# Mutating a minibinder against Streptomyces GltC

Target, the HTH-type transcriptional regulator GltC (possibly one domain of it): MDLRQMEVIVAVADTGGFTAAARRLHVVQSAVSGTVRSLERELGTPLFDRTTHRVALTPAGEAFVPAARATLRAAELTREAVDAVKGQLRGRVTVGTMQGVWAGLHHALAALRTEHPGVVVQLRQAAVADIRQALRDGTVDLAVVALDRQQQRGLTTRLLSREDMVLVASAHRELPGTNPAHEVDLADLAQLPLVDFSPGWAIRYAVDRAFRAAGVERSTTFEVNDIVAAAELVRNDLGVCIMPRSIADRFGDLRQHPFQRHAPNWKIMVVRPPGEAPPAVAALLKHIG

Starting minibinder, 88 residues: REERARRFFRRAFRFVRDFLRRNGRDRFRIRVRVVYTGDIPYVFVLFRRRSDDSFYLFIFTFDFKKNRARIVLFASSNSYVRLSFRSS

Predicted starting complex, target first:
């Protein structure tokens, strides 16, 4: 088994077909098919299900592909390590991001590109649930996301920013209870039409955790996958939305209400696998934070 | 641009408000999904009735390059409906 065979398997998995993989690899389809058959014979089991027109992974294929991705990434990093000793910092860094990208990331990317033009940076949005697997298989080299303590387990993390969230409402909406500081409690939200962000978002995870810790149930009226759309729903007085203060600050015509207690909060971290950072990743890390 | 997106959302969400007023504001869970094709946003609004999971799906779009607003209907759990896009 060699790296070329792994590239072929991963290409078939990524594209969903032998013909599309061949096109991506700039070879004929018969070469892809022959490589797959040869590797399956060596392993003694199929990696792909051939009983349909659509290509699917077998259980062995599901185990193989993440390990093959990690191996291919390690091979790339080996070349990059030699280049770094030669004074030629080159390579690819893939950064996983969340919705509501941390503003410092853009500045860090600009600085890195100026300092090391041989390094190519890619951004990919990553759900919190997928971060650990993406880091493990090299799909993402580092991530800038909000995590809680349990989600950080087994990873190298560094805090970039911490903030409480606020309730965002129309300036004209009356809220339950009278409070001179205009503060709200999580329990008060049960009576309000709530705008939540999509499952898998770091904001959503933080809000769910806060309600769970407070023992408060909520009934979501709107679920939305866009921050500007959420703000516009609030502006039209269709609901109220919990946001990090830094995001809420972008909408100056909307009223922010701090929480009296149990405020949802988040910690924006830079996150990567344990161990020494590869040279290109280390170069980026110098500009983060 | 964010300002163009805000204007589009305002129109779409005015429709949502009117729908809820007409059909019972507390009877629905509403999923809003924004998808871009180039610079052109589409907003999918799925109203799902809490009592029986019947639904209404509305699709909104605005063609900024042709300076034209289009609102495209939709599907219902109890009836067949055609999606219509203006591509001209």

The site had two parts. Binder strand 1 paired with the target backbone at T221, E223 and N225. Beside it, binder helix 1 covered the target's hydrophobic F222, V228, A229, L233 and L238 and its charged E232 and R235.

All structures and effects here came from computation, not experiment. Each mutant was built on and compared with the template, meaning the best design so far. Residues belong to the binder unless labelled as the target's.

## R6I, F9A, V32E

Predicted binding was sharply reduced, and the model could not place the binder reliably. R6 had rested on target R235, and F9 on target V228, A229 and E232. V32E put a charge where valine had met target V224, a plausible cost, though no mutation was isolated.

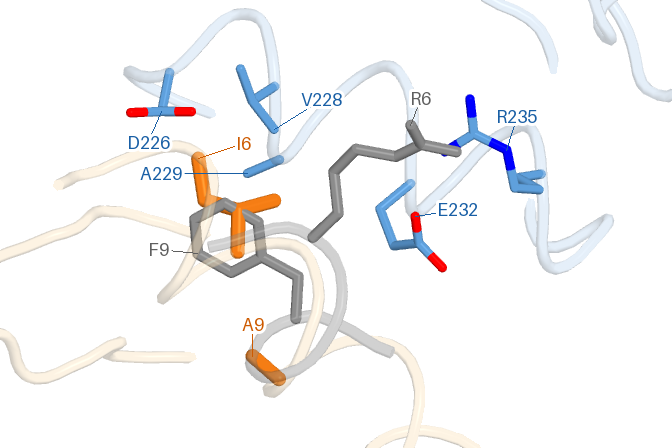
F9A and R6I laid onto the earlier pose near target V228, A229, E232 and R235, with old side chains gray, new ones orange and target residues blue. Throughout, dashed lines are the polar contacts of just the one model drawn; only those that persist from model to model count as bonds in the text.

## F9Y, R31Y, F62K

This mutant outperformed the starting design in silico and became the template. Y9 kept the old ring's contacts and added a hydrogen bond to target D226, as a hydroxyl allows. Y31 lay against target E223 in place of R31's salt bridge, while R29 now bridged to that glutamate and touched target T220, despite nearing the positive target R204. Position 62 had no lasting contact before or after. Any of the three mutations could have contributed.

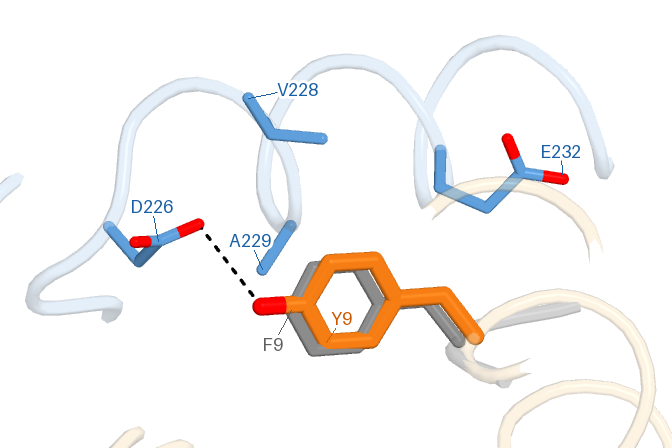
F9Y beside target D226, V228, A229 and E232.

## Y9I, R29N

By the model, this pair was much less likely to bind. I9 still met target A229 and E232 but, lacking the ring and hydroxyl, lost target V228 and D226. N29 gave up the salt bridge and only grazed the target strand. Contacts from R6, V16 and R50 also disappeared, suggesting wider loosening.

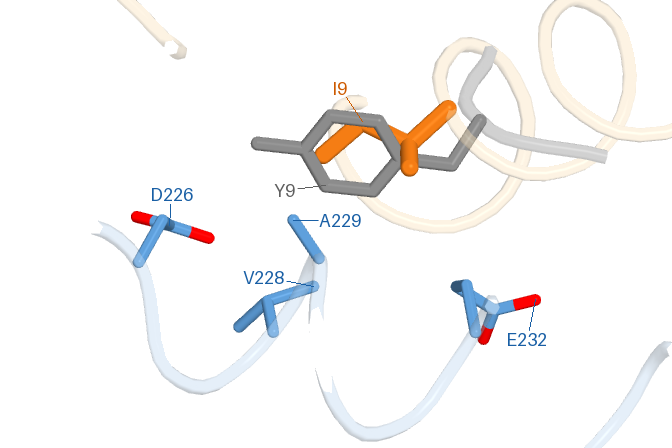
Y9I beside target D226, V228, A229 and E232.

## R25A, R33E

These mutations reduced predicted binding. E33 stayed against target N225 but lost arginine's salt bridge and hydrogen bond to target E223. Placing one acid near another probably mattered more than losing R25's faint contact with target L238.

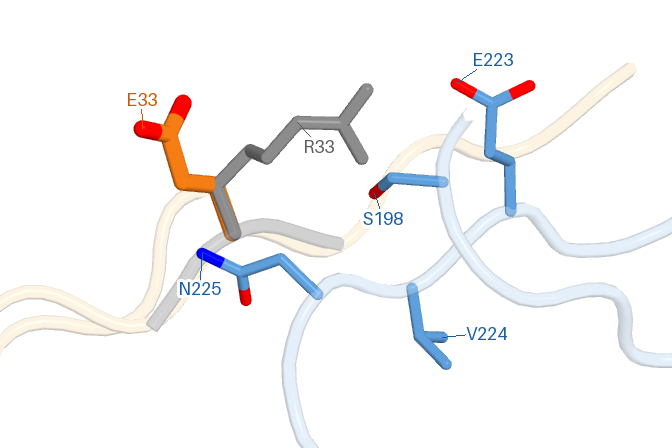
R33E with target S198, E223, V224 and N225.

## R17N, R25L, F28L

The mutant underperformed badly in silico, with no dependable docking. R17 had leaned on target L238, which the shorter asparagine might not reach. R25 and F28 had only brushed the target, so any effect of theirs may have come through the binder's fold.

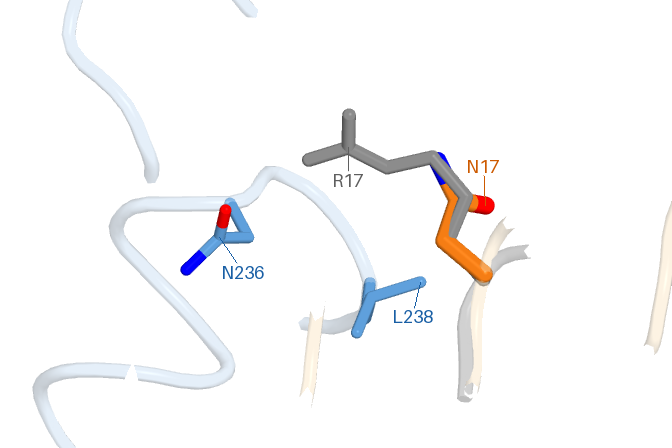
R17N near target N236 and L238.

## F13M, I30N, V34E

Predicted binding was greatly reduced. The binder adopted another pose, in which none of the new residues held a contact. Previously, F13 had covered target A229, E232 and L233, while I30 and V34 had paired with the target backbone. Polar asparagine by target F222 and glutamate by the acidic target D226 were both likely mismatches.

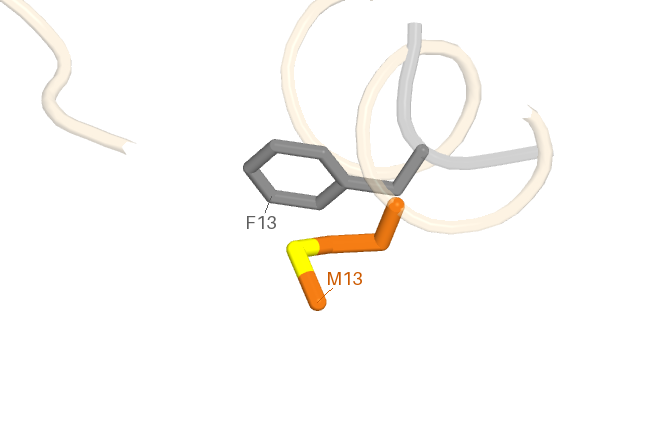
F13M with the old binder laid onto the mutant's pose and no target residue close enough to draw.

## R6Y, F13A, R50Q

The model rated this mutant less likely to bind. Of the ring's partners, the small A13 retained only target E232. Y6 lost the salt bridge that R6 made to target D253 in the template, and Q50 lost a hydrogen bond to the target T220 backbone. New packing between Y9 and target D226 apparently did not compensate.

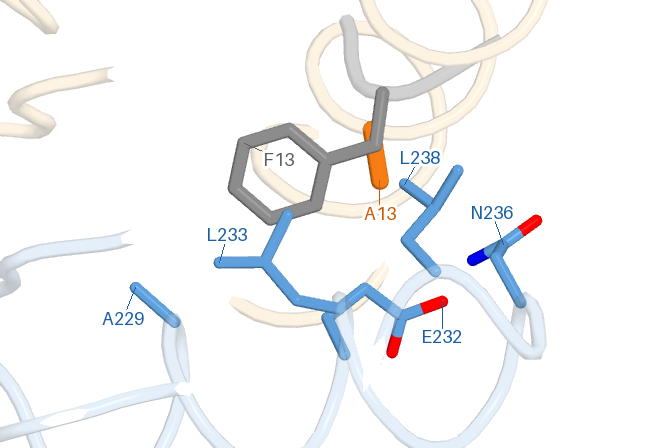
F13A facing target A229, E232, L233, N236 and L238.

## I30V, Y31R

Together, these underperformed the template in silico. V30 preserved the backbone pairing and the contact with target F222. R31 regained its salt bridge to target E223, but R29 lost its own, along with its contact with target T220. The two arginines may have competed for one carboxylate.

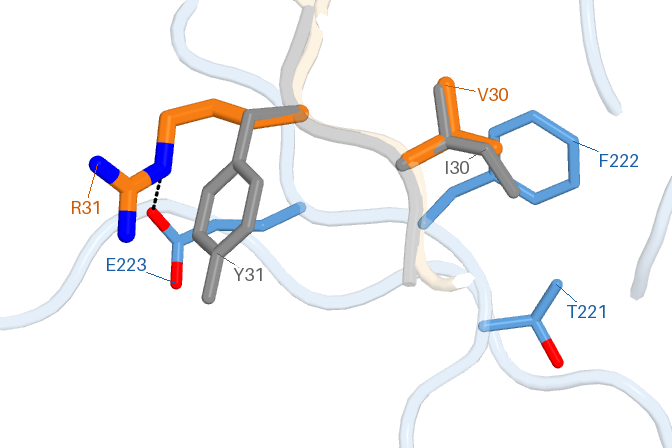
I30V and Y31R along target T221, F222 and E223.

## E2S, F13L

Binding was predicted to be reduced. L13 held target E232 and L233 but not A229, suggesting that leucine covered this surface less fully than a ring. S2 removed only a glancing contact with target R250.

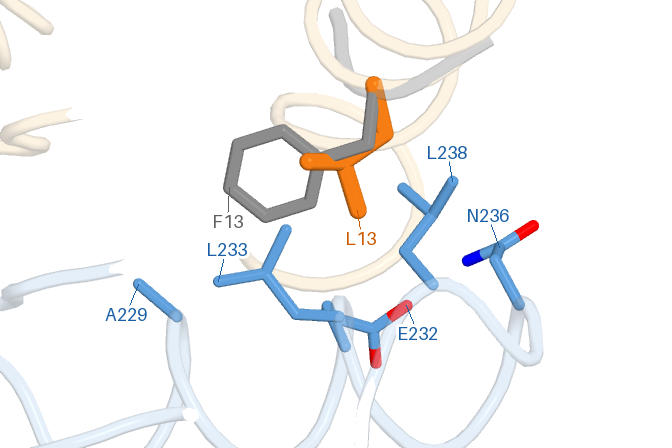
F13L facing target A229, E232, L233, N236 and L238.

## E2Y, R6L, R29P

This combination was far less likely to bind, by the model, and gave no trustworthy complex. Neither leucine nor proline could replace the arginines' salt bridges to target D253 and E223. Proline also lacks a backbone NH and may have distorted strand 1.

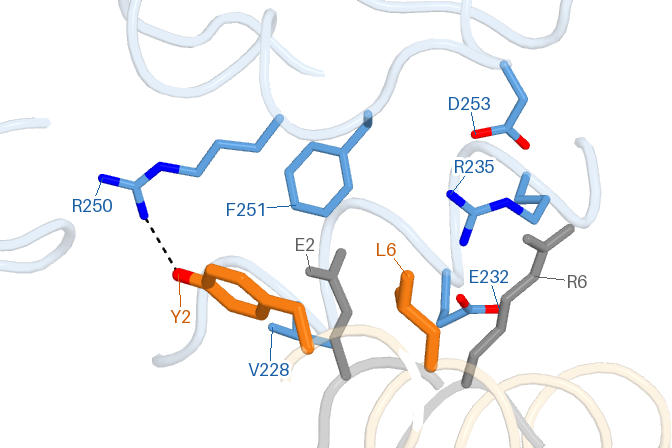
R6L and E2Y near target R235, R250, F251 and D253.

## R14F, R29E

A large reduction in predicted binding followed, leaving the pose uncertain. R14 had only skimmed target N236. R29E reversed the charge facing target E223, making repulsion a likely cause, even with the positive target R204 nearby.

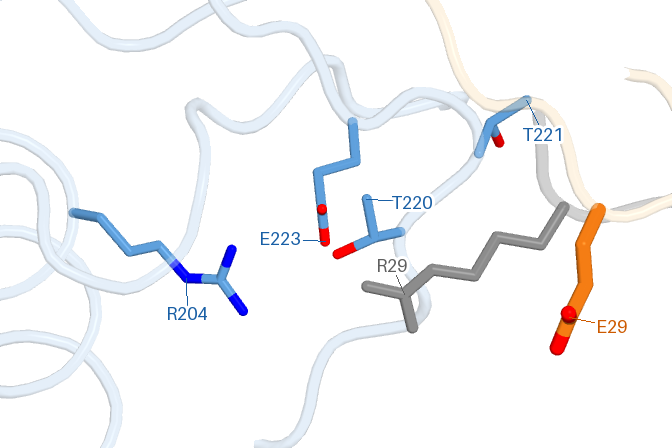
R29E laid onto the earlier pose beside target R204, T220, T221 and E223.

## V16R, R29I

In silico, the pair underperformed by a wide margin and found no reliable placement. V16R put a long, charged side chain where valine had met target F222. I29 suited a strand in principle but offered no charge for target E223.

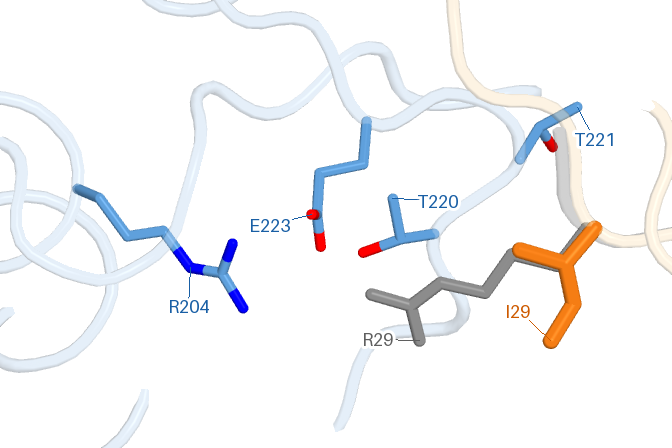
R29I laid onto the earlier pose beside target R204, T220, T221 and E223.

## R29Y, I30N

Predicted binding was severely reduced, with no convincing arrangement of the chains. Tyrosine could not reproduce R29's salt bridge. Asparagine could still make I30's backbone hydrogen bonds in principle, but its amide was probably a poor partner for target F222.

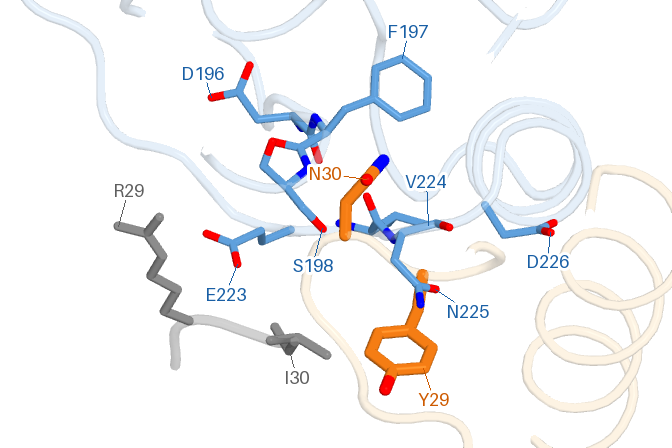
R29Y and I30N laid onto the earlier pose near target S198, E223, V224 and N225.

## F13H, V16L, F28L

The model found this mutant much less likely to bind and could not settle its position. Histidine brought a smaller, more polar ring to the patch around target L233, and leucine added bulk where V16 had met target F222. Either could have upset the helix packing, and F28L may have contributed.

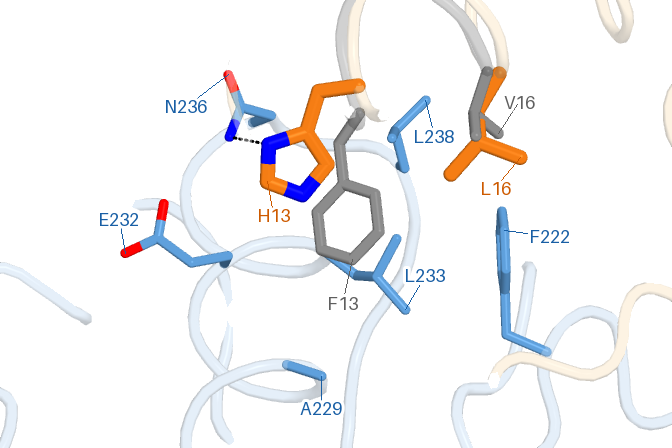
F13H and V16L with target F222, A229, E232 and L233.

## R11Y, F13L, I30V

These three underperformed in silico. L13 again lost target A229, V30 kept isoleucine's contacts, and position 11 stayed off the interface. L20 gained a contact with target F222, but the result suggested a cost to trimming the hydrophobic side chains at 13 and 30.

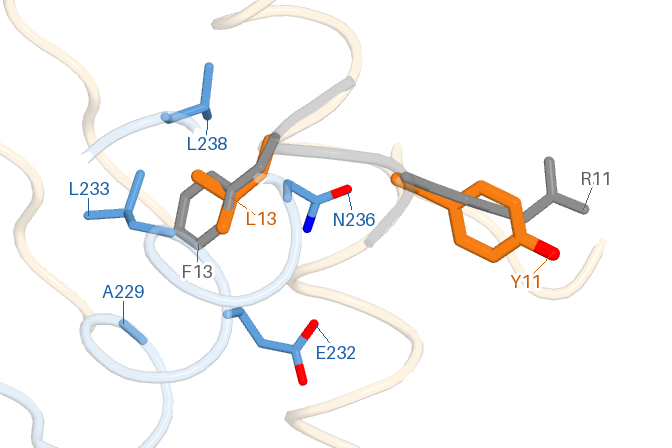
F13L and R11Y with target A229, E232, L233, N236 and L238.

## F15E, Y56V

Predicted binding improved, and both mutations joined the template. Neither position touched the target steadily before or after, while Y9 lost its packing with target V228 and F13 with target A229. The contacts therefore did not explain the gain; an effect on the binder's own fold or surface was possible.

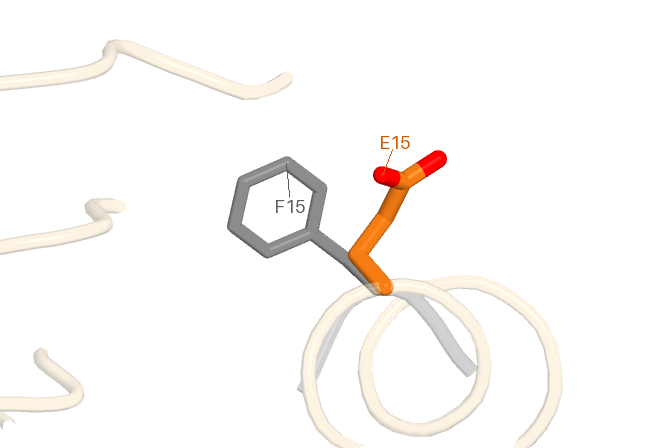
F15E, with no target residue close enough to draw.

## I30V, Y31V, Y42R

Against the updated template, this mutant was less likely to bind, by the model. V31 hardly reached target E223, where the tyrosine ring had rested. V30 kept its contacts, and position 42 had no steady ones either way. Losing the ring was a plausible cause, although every mutant containing I30V underperformed.

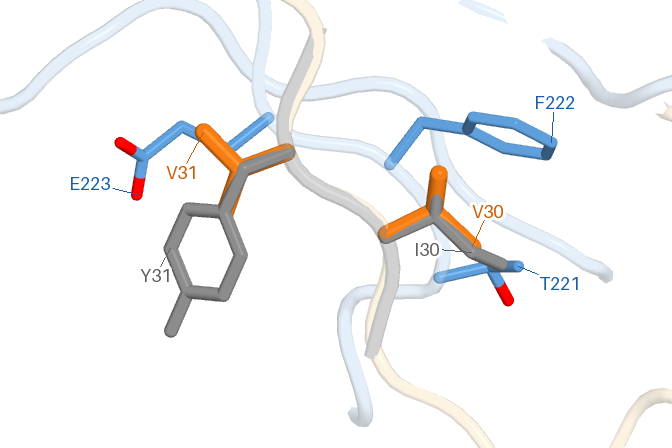
I30V and Y31V along target T221, F222 and E223.

## The best design: F9Y, F15E, R31Y, Y56V, F62K

Final sequence: REERARRFYRRAFREVRDFLRRNGRDRFRIYVRVVYTGDIPYVFVLFRRRSDDSFVLFIFTKDFKKNRARIVLFASSNSYVRLSFRSS

This design far outperformed the start in silico, and its interface was predicted with confidence.

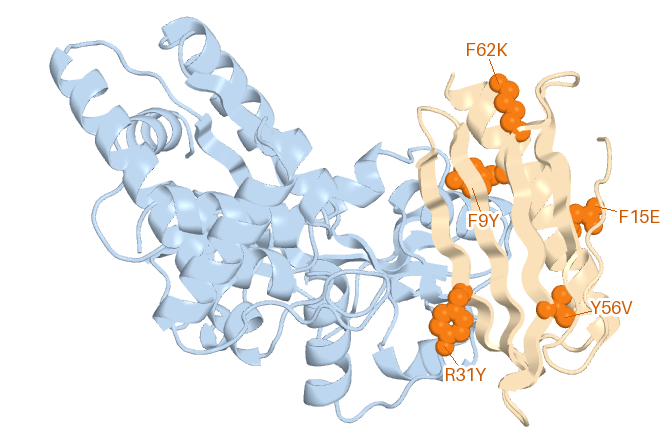
The final complex, target pale blue and binder pale orange, with side chains that differ from the start as orange spheres.

## What this target wanted

The predictions favored a strand paired with the target backbone through hydrophobic I30, V32 and V34. Between and beside them, R29 and R33 formed salt bridges to target E223, with aromatic Y31 resting against it. Nearby, R50 reached the target T220 backbone.

On the helix, they favored aromatic rings at 9 and 13 over target A229, E232 and L233, a compact V16 on target F222, and arginines at 6 and 17 reaching target D253 and N236. Y9's hydrogen bond to target D226 was not among the final contacts, so it may be dispensable.

They disfavored acids at 29 and 33, any tested replacement of R29 or F13, and polar or charged residues at 16, 30, 32 and 34. Because mutations always came in groups, these single-position preferences remained inferences.